How does a small helical protein grip a surface where oily side chains, exposed backbone and charges lie side by side? Burying a nonpolar group frees ordered water, but burying a polar one costs energy unless it finds a new partner. Our target, the flavin prenyltransferase UbiX from Euryarchaeota, poses this problem to an 88-residue minibinder. All structures and binding outcomes here are computed, and none comes from an experiment.

Target sequence: MTDRVIVGVTGATGQAYAVSALELLDRTDVDVHLIVSDAARVTLRQETDYAVGDLLELGDTVHDIDNIGAKTASGSFRTAGMLITPCSMKTLAAIAHGYSGNLITRSADVTLKERRPLVLMPRESPFNRIHLENMLTVTDAGGIVVPPFPSFYQRPDSVEEMVDTTMKRALSQLGVDLEHDEWDGVGA

Starting binder: QNFFAGDPSAQRYLRAIAAYDALDGDPRKFLAYLRENISAEELREIMEARVKIYDRWDALLASGERIPFYDFLVEAFGEDEIEEILRN

Backbone model:
């Protein structure tokens, strides 16, 4: 198997997005390299029924966030890209300013340097103008920042379905081909 | 019903969604649109309105109602207001 992605999970609201992304990836042959921040471990327990261990089991390889020497920090470790979901505003700011203080931010820096897709899902509500400028800075550096706004053509019956649809779109940016609902956009 | 009709911050949130869709869901163009067209105060109001809107939708789902988010928005703003905003 040659397809490989890095998934970073940080301590922001919206841990259901991390669960959705990892469950979707688990249905594929993609080699998932998972990094979970300490803050994310707390937030996951507060927002979901997932135990931290259950989330970690969805990763094929789990890296310690403090291990800046891990394979994900090396450009020679080939990946299809990196997804950070949810992406805290602290992590967004660090990436926007080139501050690689942990394995998530270092892996993101390597991903951008190697011109691989870096997809961030910032999850702060409400976010302010400073956060917006950081999103634009990462965008200008070649990252893909998915803002927390739905399209009008979403038709989810539940929050869970909305999350899954959003994550399928994010994963498609990494070249992960998941089954799409053919009915998503009448006339689109 | 009509929970957000005439609410300026909720209308701004809805207009932001419409703008995102009009930009073909392109994140780069949409982030640039926000910087160029939305003041810092307006952005705060939009994001606070988002919380109120999702909280209301989630409350309906928790009560056992099965309503897609788009249909919820139509109910929450009223058909006339939704059509006016989406048309622009």

Each mutant carries several edits to the binder and is compared with the baseline, the best design so far. Because edits travel together, the reasons offered are inferences.

We begin with R50Q, W57I, D58E and L86E. On helix 3, R50 hydrogen-bonds to the backbone of target P148 but sits near the like-charged R123. W57 covers target S158, V159 and M162, D58 grazes V159, and L86 in helix 5 rests on target F152. The calculation favors this mutant, and it becomes the baseline. Q50 keeps the hydrogen bond, I57 retains V159 and M162, and E86 has no steady partner. E58 reaches the backbone of target G14 and forms a salt bridge with R123, despite the target's nearby E47. Trading repulsion for attraction around R123 probably helps.

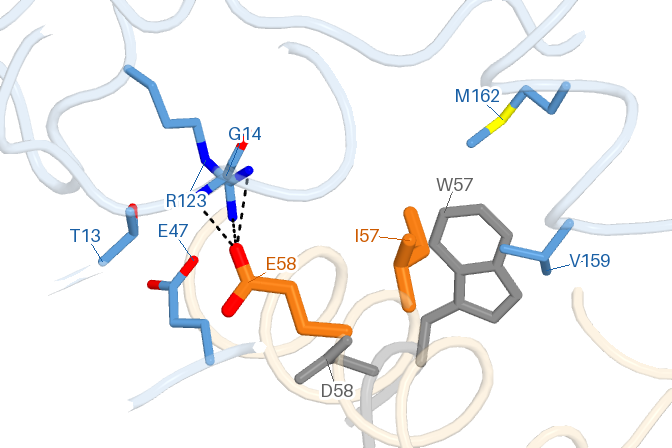
W57I and D58E near target G14, E47, R123, V159 and M162, with old side chains gray, new ones orange and target residues blue. Dashes in these pictures mark polar contacts in a single prediction; a bond that most other predictions lack is treated as absent in the text.

Next come P27V, L31F, R66L and F69I. In helix 2, P27 touches target P147, while L31 nestles among L132, M135, L136, V145 and P147. Loop residue R66 brushes target S158 and E160. F69, in helix 4, lies against target F152, P156, S158 and M162, with a backbone hydrogen bond to D157. Predicted affinity is far lower, and no reliable binding geometry emerges. Reshaping two well-surrounded side chains at once may spoil the fit.

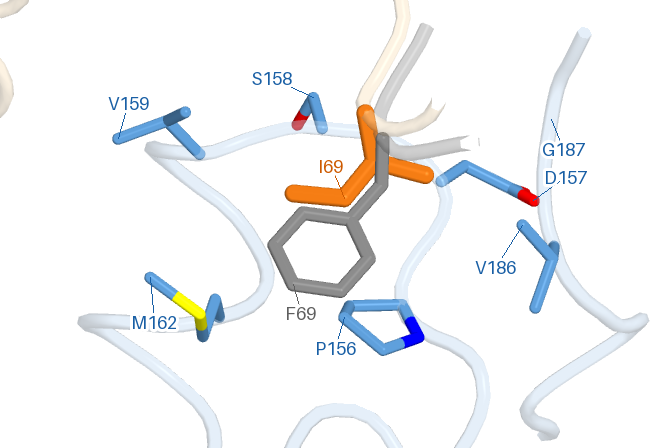
F69I beside target P156, D157, S158, V159 and M162.

Consider Y13W, F30M, I38D and M47W. Y13 of helix 1, F30 and M47 all touch target F149. F30 also meets P147, M47 meets P126 and F127, and the backbone of loop residue I38 hydrogen-bonds to target R129. The calculation strongly disfavors the set and cannot place the binder confidently. Two bulky tryptophans could crowd the space around F149.

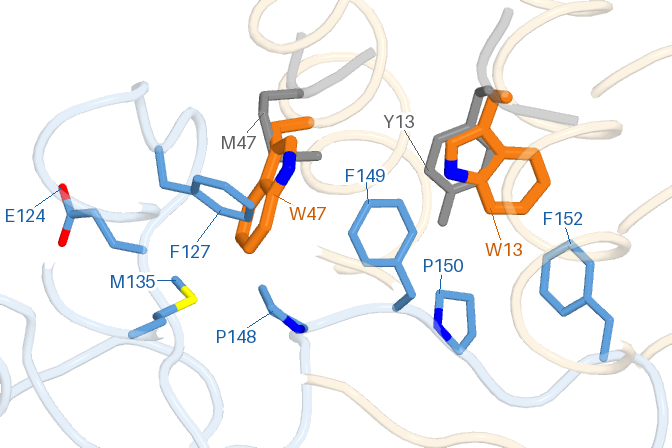
M47W and Y13W overlaid on the baseline pose, near target F127, F149 and F152.

Y13V, I46W and M47W also change three side chains that contact target F149. Predicted affinity falls steeply, again without a trustworthy pose. M47W is common to both mutants, which makes a rigid indole in place of flexible methionine a suspect, though it is never tested alone.

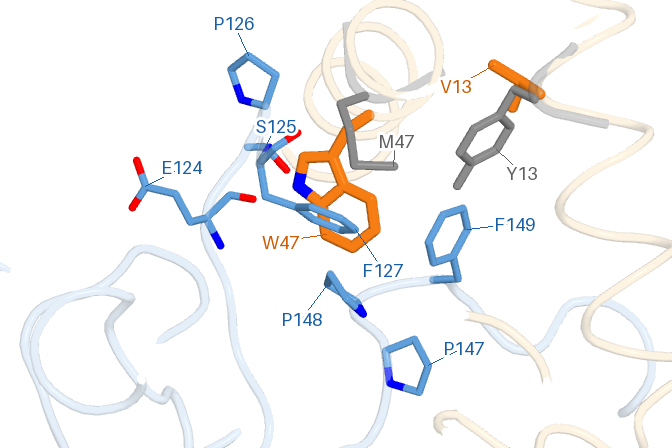
M47W and Y13V overlaid on the baseline pose, near target P126, F127 and F149.

Now take I17E, A40V, E58D and F72W. I17 lies on target F149 and F152, A40 on R129 and F72 on V159, while E58 pairs with R123. This mutant is heavily disfavored by the calculation, and its placement is uncertain. A carboxylate between aromatic rings would be costly to strip of water, and the shorter D58 may not reach R123.

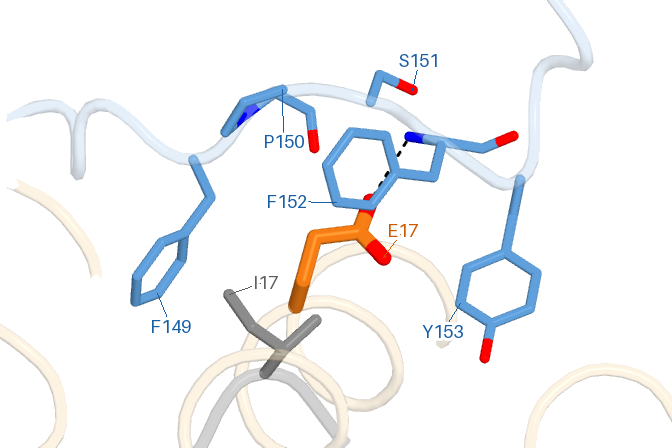
I17E beside target F149, P150, F152 and Y153.

In L61K, E65P and F77Y, the main contact at stake is L61, which leans on target V159, E160 and V163. E65 only skims target E160, and F77 skims F152. The result is a much lower predicted affinity. K61 hardly reaches V159, and neither P65 nor Y77 holds a contact. Lysine seems a poor cover for this nonpolar patch, and proline may also strain the binder's loop.

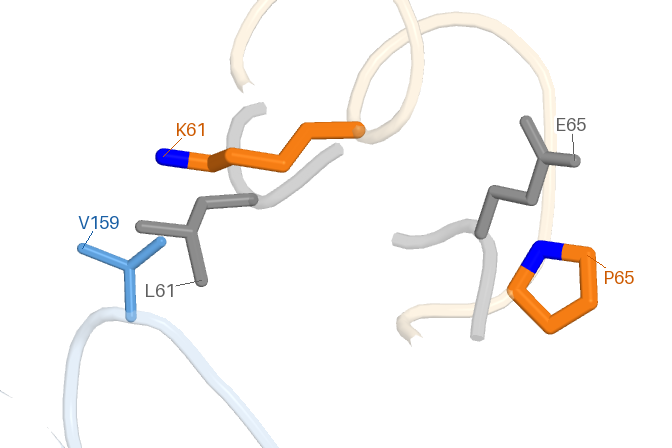
L61K and E65P, with target V159.

Y20L, G25Y and A40D are spread across the binder. Y20 touches target P147 and F149, loop residue G25 just reaches Y153, and A40 starts helix 3 beside R129. Predicted affinity is higher, so all three edits enter the baseline. L20 keeps only F149, but Y25 lies against target P147 and S151 and hydrogen-bonds to the backbone of P150. D40 makes a salt bridge with R129. Added ring surface and a matched charge are both plausible contributors.

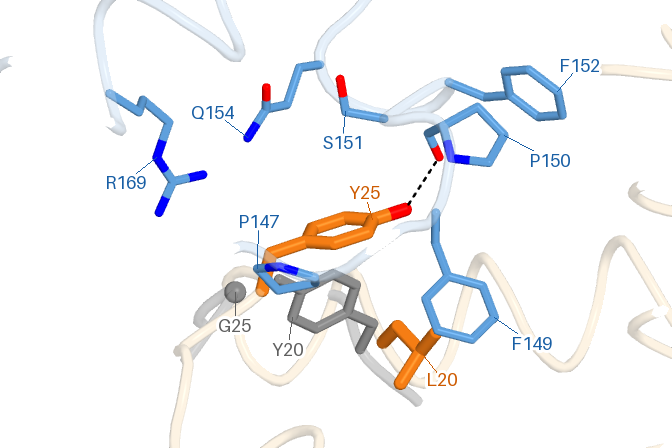
G25Y and Y20L near target P147, F149, P150 and S151.

M47Q, V51R and L60V all fall on helix 3. M47 contacts target P126, F127 and F149, V51 sits on S125 and P126, and L60 grazes V159. The calculation disfavors them. Q47 gains a hydrogen bond to S125 but leaves F149, R51 leaves P126, and V60 settles on V159. The new polar contact apparently does not repay the lost nonpolar packing.

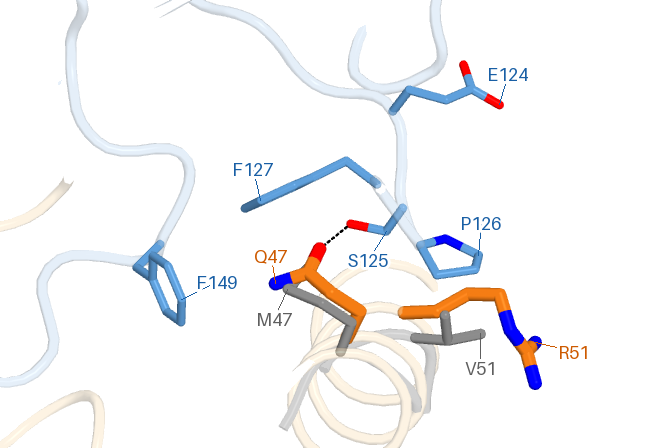
M47Q and V51R near target S125, P126, F127 and F149.

With V51T, P68I and F72L, we alter V51 on target S125 and P126, P68 at the fringe of D157, and F72 on F152 and V159. Here predicted affinity drops sharply. T51 hydrogen-bonds to S125 but loses P126, I68 stays peripheral, and L72 loses F152 and scarcely meets V159. Again, hydrogen bonding seems not to replace hydrophobic cover.

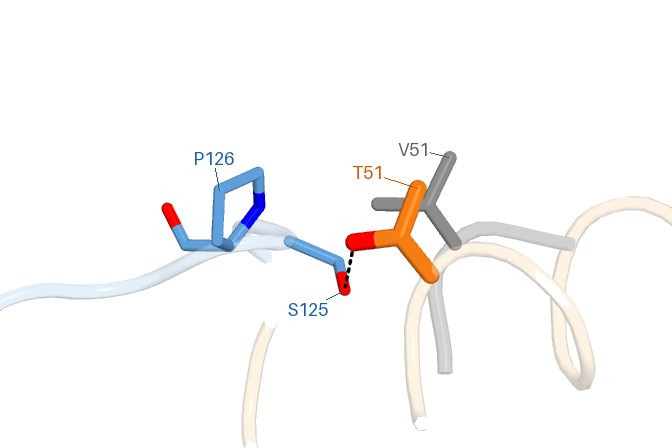
V51T beside target S125 and P126.

Y25A, R28K and Q50I each replace a hydrogen-bonding residue. Y25 bonds to the backbone of target P150, Q50 to that of P148, and R28 to that of T139, while also pairing with D140. Predicted affinity is lower. A25 touches target Y153, K28 merely rests on T139, and I50 lies on F149 and P150. Those hydrogen bonds and the salt bridge are gone, which likely explains the decline.

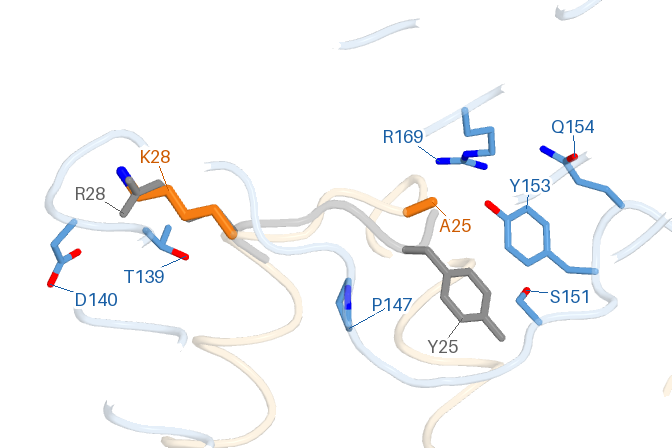
Y25A and R28K near target T139, D140, P147, S151 and Y153.

L20Y, A32R and N88Q follow. L20 touches target F149, whereas A32 and N88 have no steady partners. The calculation favors the combination, and we carry it forward. The restored Y20 spans target P147 and F149, while R32 brushes L136 and Q88 brushes Y153. Binder Y25 shifts toward target Q154, giving up P147 and its hydrogen bond. The broader ring at position 20 may be responsible, which suggests that Y20L was only a passenger earlier.

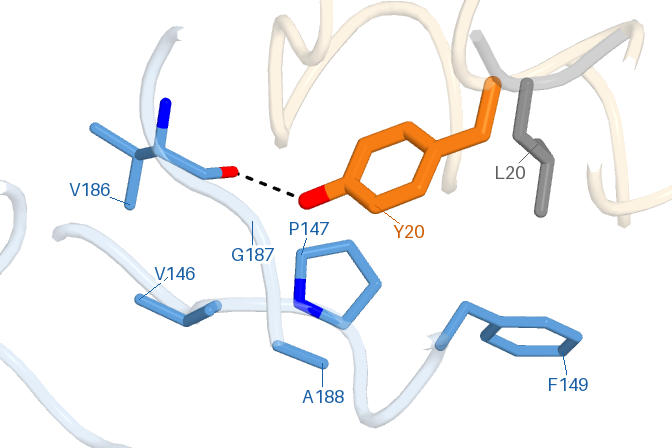
L20Y beside target V146, P147 and F149.

Turn to D7P, P27G and R35L. D7 has no stable target contact, P27 rests on target P147, and R35 lies across L136 while forming a salt bridge with E133. A large fall in predicted affinity follows. P7 remains unengaged, and G27 leaves P147. L35 contacts target R129, L132, E133 and L136 but cannot pair with a charge. The missing salt bridge and a floppier start to helix 2 could both matter.

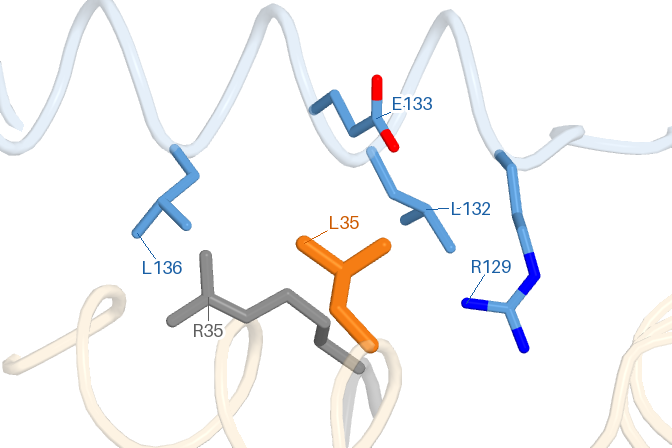
R35L near target R129, L132, E133 and L136.

The next mutant combines I46F, Q50V, Y54W and E65K. I46 touches target F149, Q50 bonds to the P148 backbone, Y54 lies on R123, P148 and P150, and E65 skims E160. It is strongly disfavored by the calculation. F46 and V50 both meet F149, K65 has no lasting contact, and W54 extends to target Y17, F149 and M162 and takes over the bond to P148. Yet binder helix 1 loses contacts with target P150, F152 and Y153, so extra bulk in one place may unseat another.

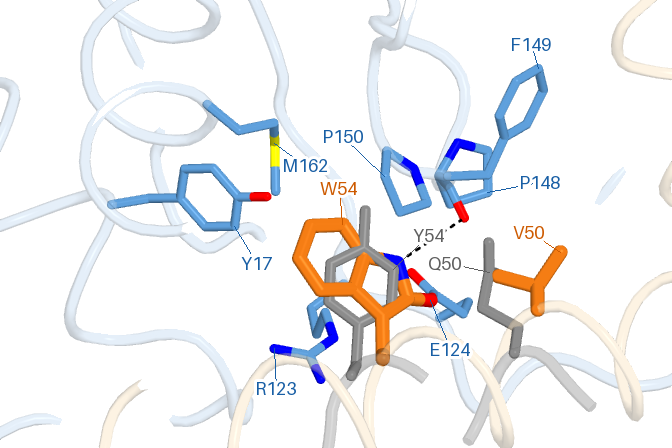
Y54W and Q50V near target Y17, R123, P148, F149 and M162.

M47K, E58R and E86D test charge. M47 sits on target P126, F127 and F149, E58 pairs with R123, and E86 by now pairs with R155. Predicted affinity comes out lower. K47 hydrogen-bonds to the backbone of target E124 but, like glutamine before it, leaves F149. R58 touches target E47 and forfeits the R123 bridge, while D86 keeps its partner. Positions 47 and 58 are therefore the likelier causes.

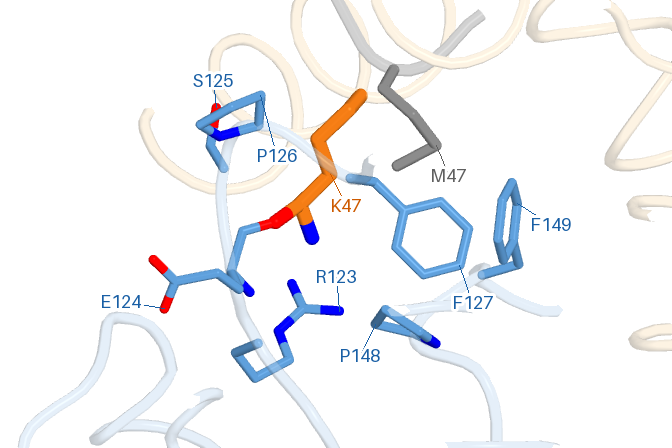
M47K near target E124, P126, F127 and F149.

In D40Y, Q50P, A62K and E86K, the old D40 and E86 pair with target R129 and R155, Q50 bonds to P148, and A62 grazes target E47 and D49. The calculation disfavors this mutant by a wide margin and finds no dependable pose. Both acids are removed, and a proline within helix 3 probably distorts it.

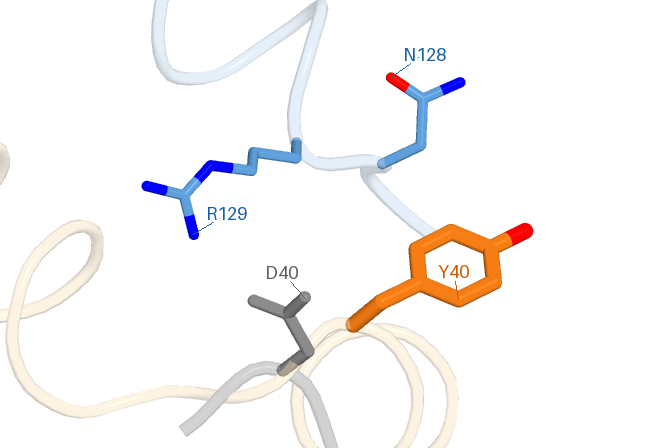
D40Y beside target N128 and R129.

Y25F, D40E and E84D are chemically conservative. Y25 contacts target S151 and Q154, D40 pairs with R129, and E84 has no steady partner. Predicted affinity is lower than the baseline's. F25 moves to target Y153, D84 stays unengaged, and E40 touches R129 without a salt bridge. An acid's length may matter as much as its charge.

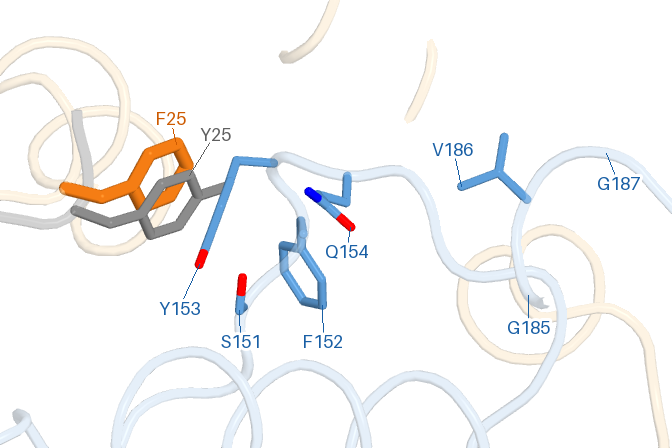
Y25F near target S151, F152, Y153 and Q154.

Y25L, D40E and F69H revisit two of those sites, along with F69, which spreads over target F152, P156 through V159, and M162. The calculation disfavors these edits too. L25 touches target Q154 and R169, and E40 again misses the salt bridge. H69 retains only F152 and P156 and loses the backbone bond to D157, suggesting that a smaller, more polar ring fills this site poorly.

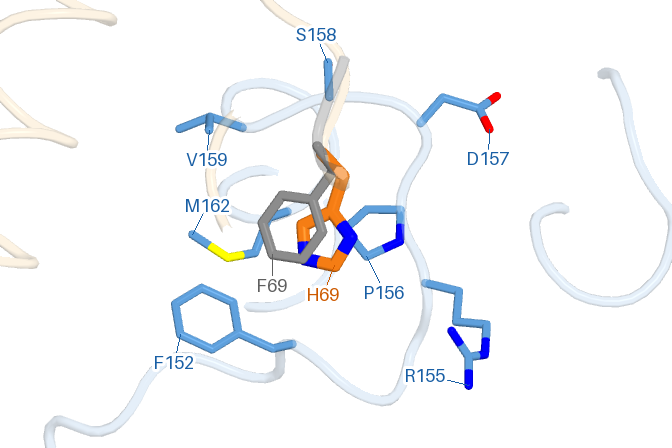
F69H near target F152, P156, D157, V159 and M162.

The best design overall is thus the baseline established by L20Y, A32R and N88Q. It also carries G25Y, D40 in place of A40, R50Q, W57I, D58E and L86E. Its predicted affinity is far higher than that of the start, and its interface is modelled with confidence.

Final binder: QNFFAGDPSAQRYLRAIAAYDALDYDPRKFLRYLRENISDEELREIMEAQVKIYDRIEALLASGERIPFYDFLVEAFGEDEIEEIERQ

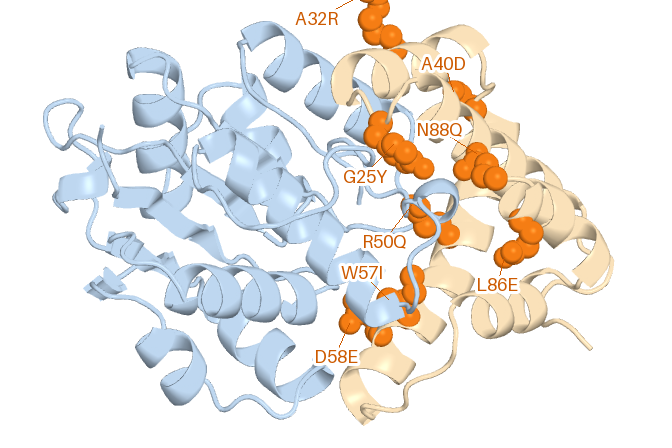
The final complex, with the target pale blue, the binder pale orange and side chains that differ from the start as orange spheres.

What the predictions favor is close nonpolar packing along the target loop from P147 to F152, and on neighboring Y153. Binder Y13, I17, Y20, F30, I46 and M47 surround target F149. Binder L31 covers the target helix around L132 and L136, V51 covers P126, and L61, F69 and F72 cover the V159 patch. These positions suit hydrophobic or aromatic side chains of about their present size.

Around that core, the calculation prefers specific polar partners: binder D40 for target R129, E58 for R123, an acid at 86 for R155, R35 for E133, and Q50 for the P148 backbone. Tyrosine is the preferred residue tried at binder position 25. It disfavors mutants that put charge or polarity on the nonpolar patches, crowd F149 with tryptophan, place proline within helix 3, or break salt bridges. These preferences come from grouped edits, so each remains a hypothesis about its individual position.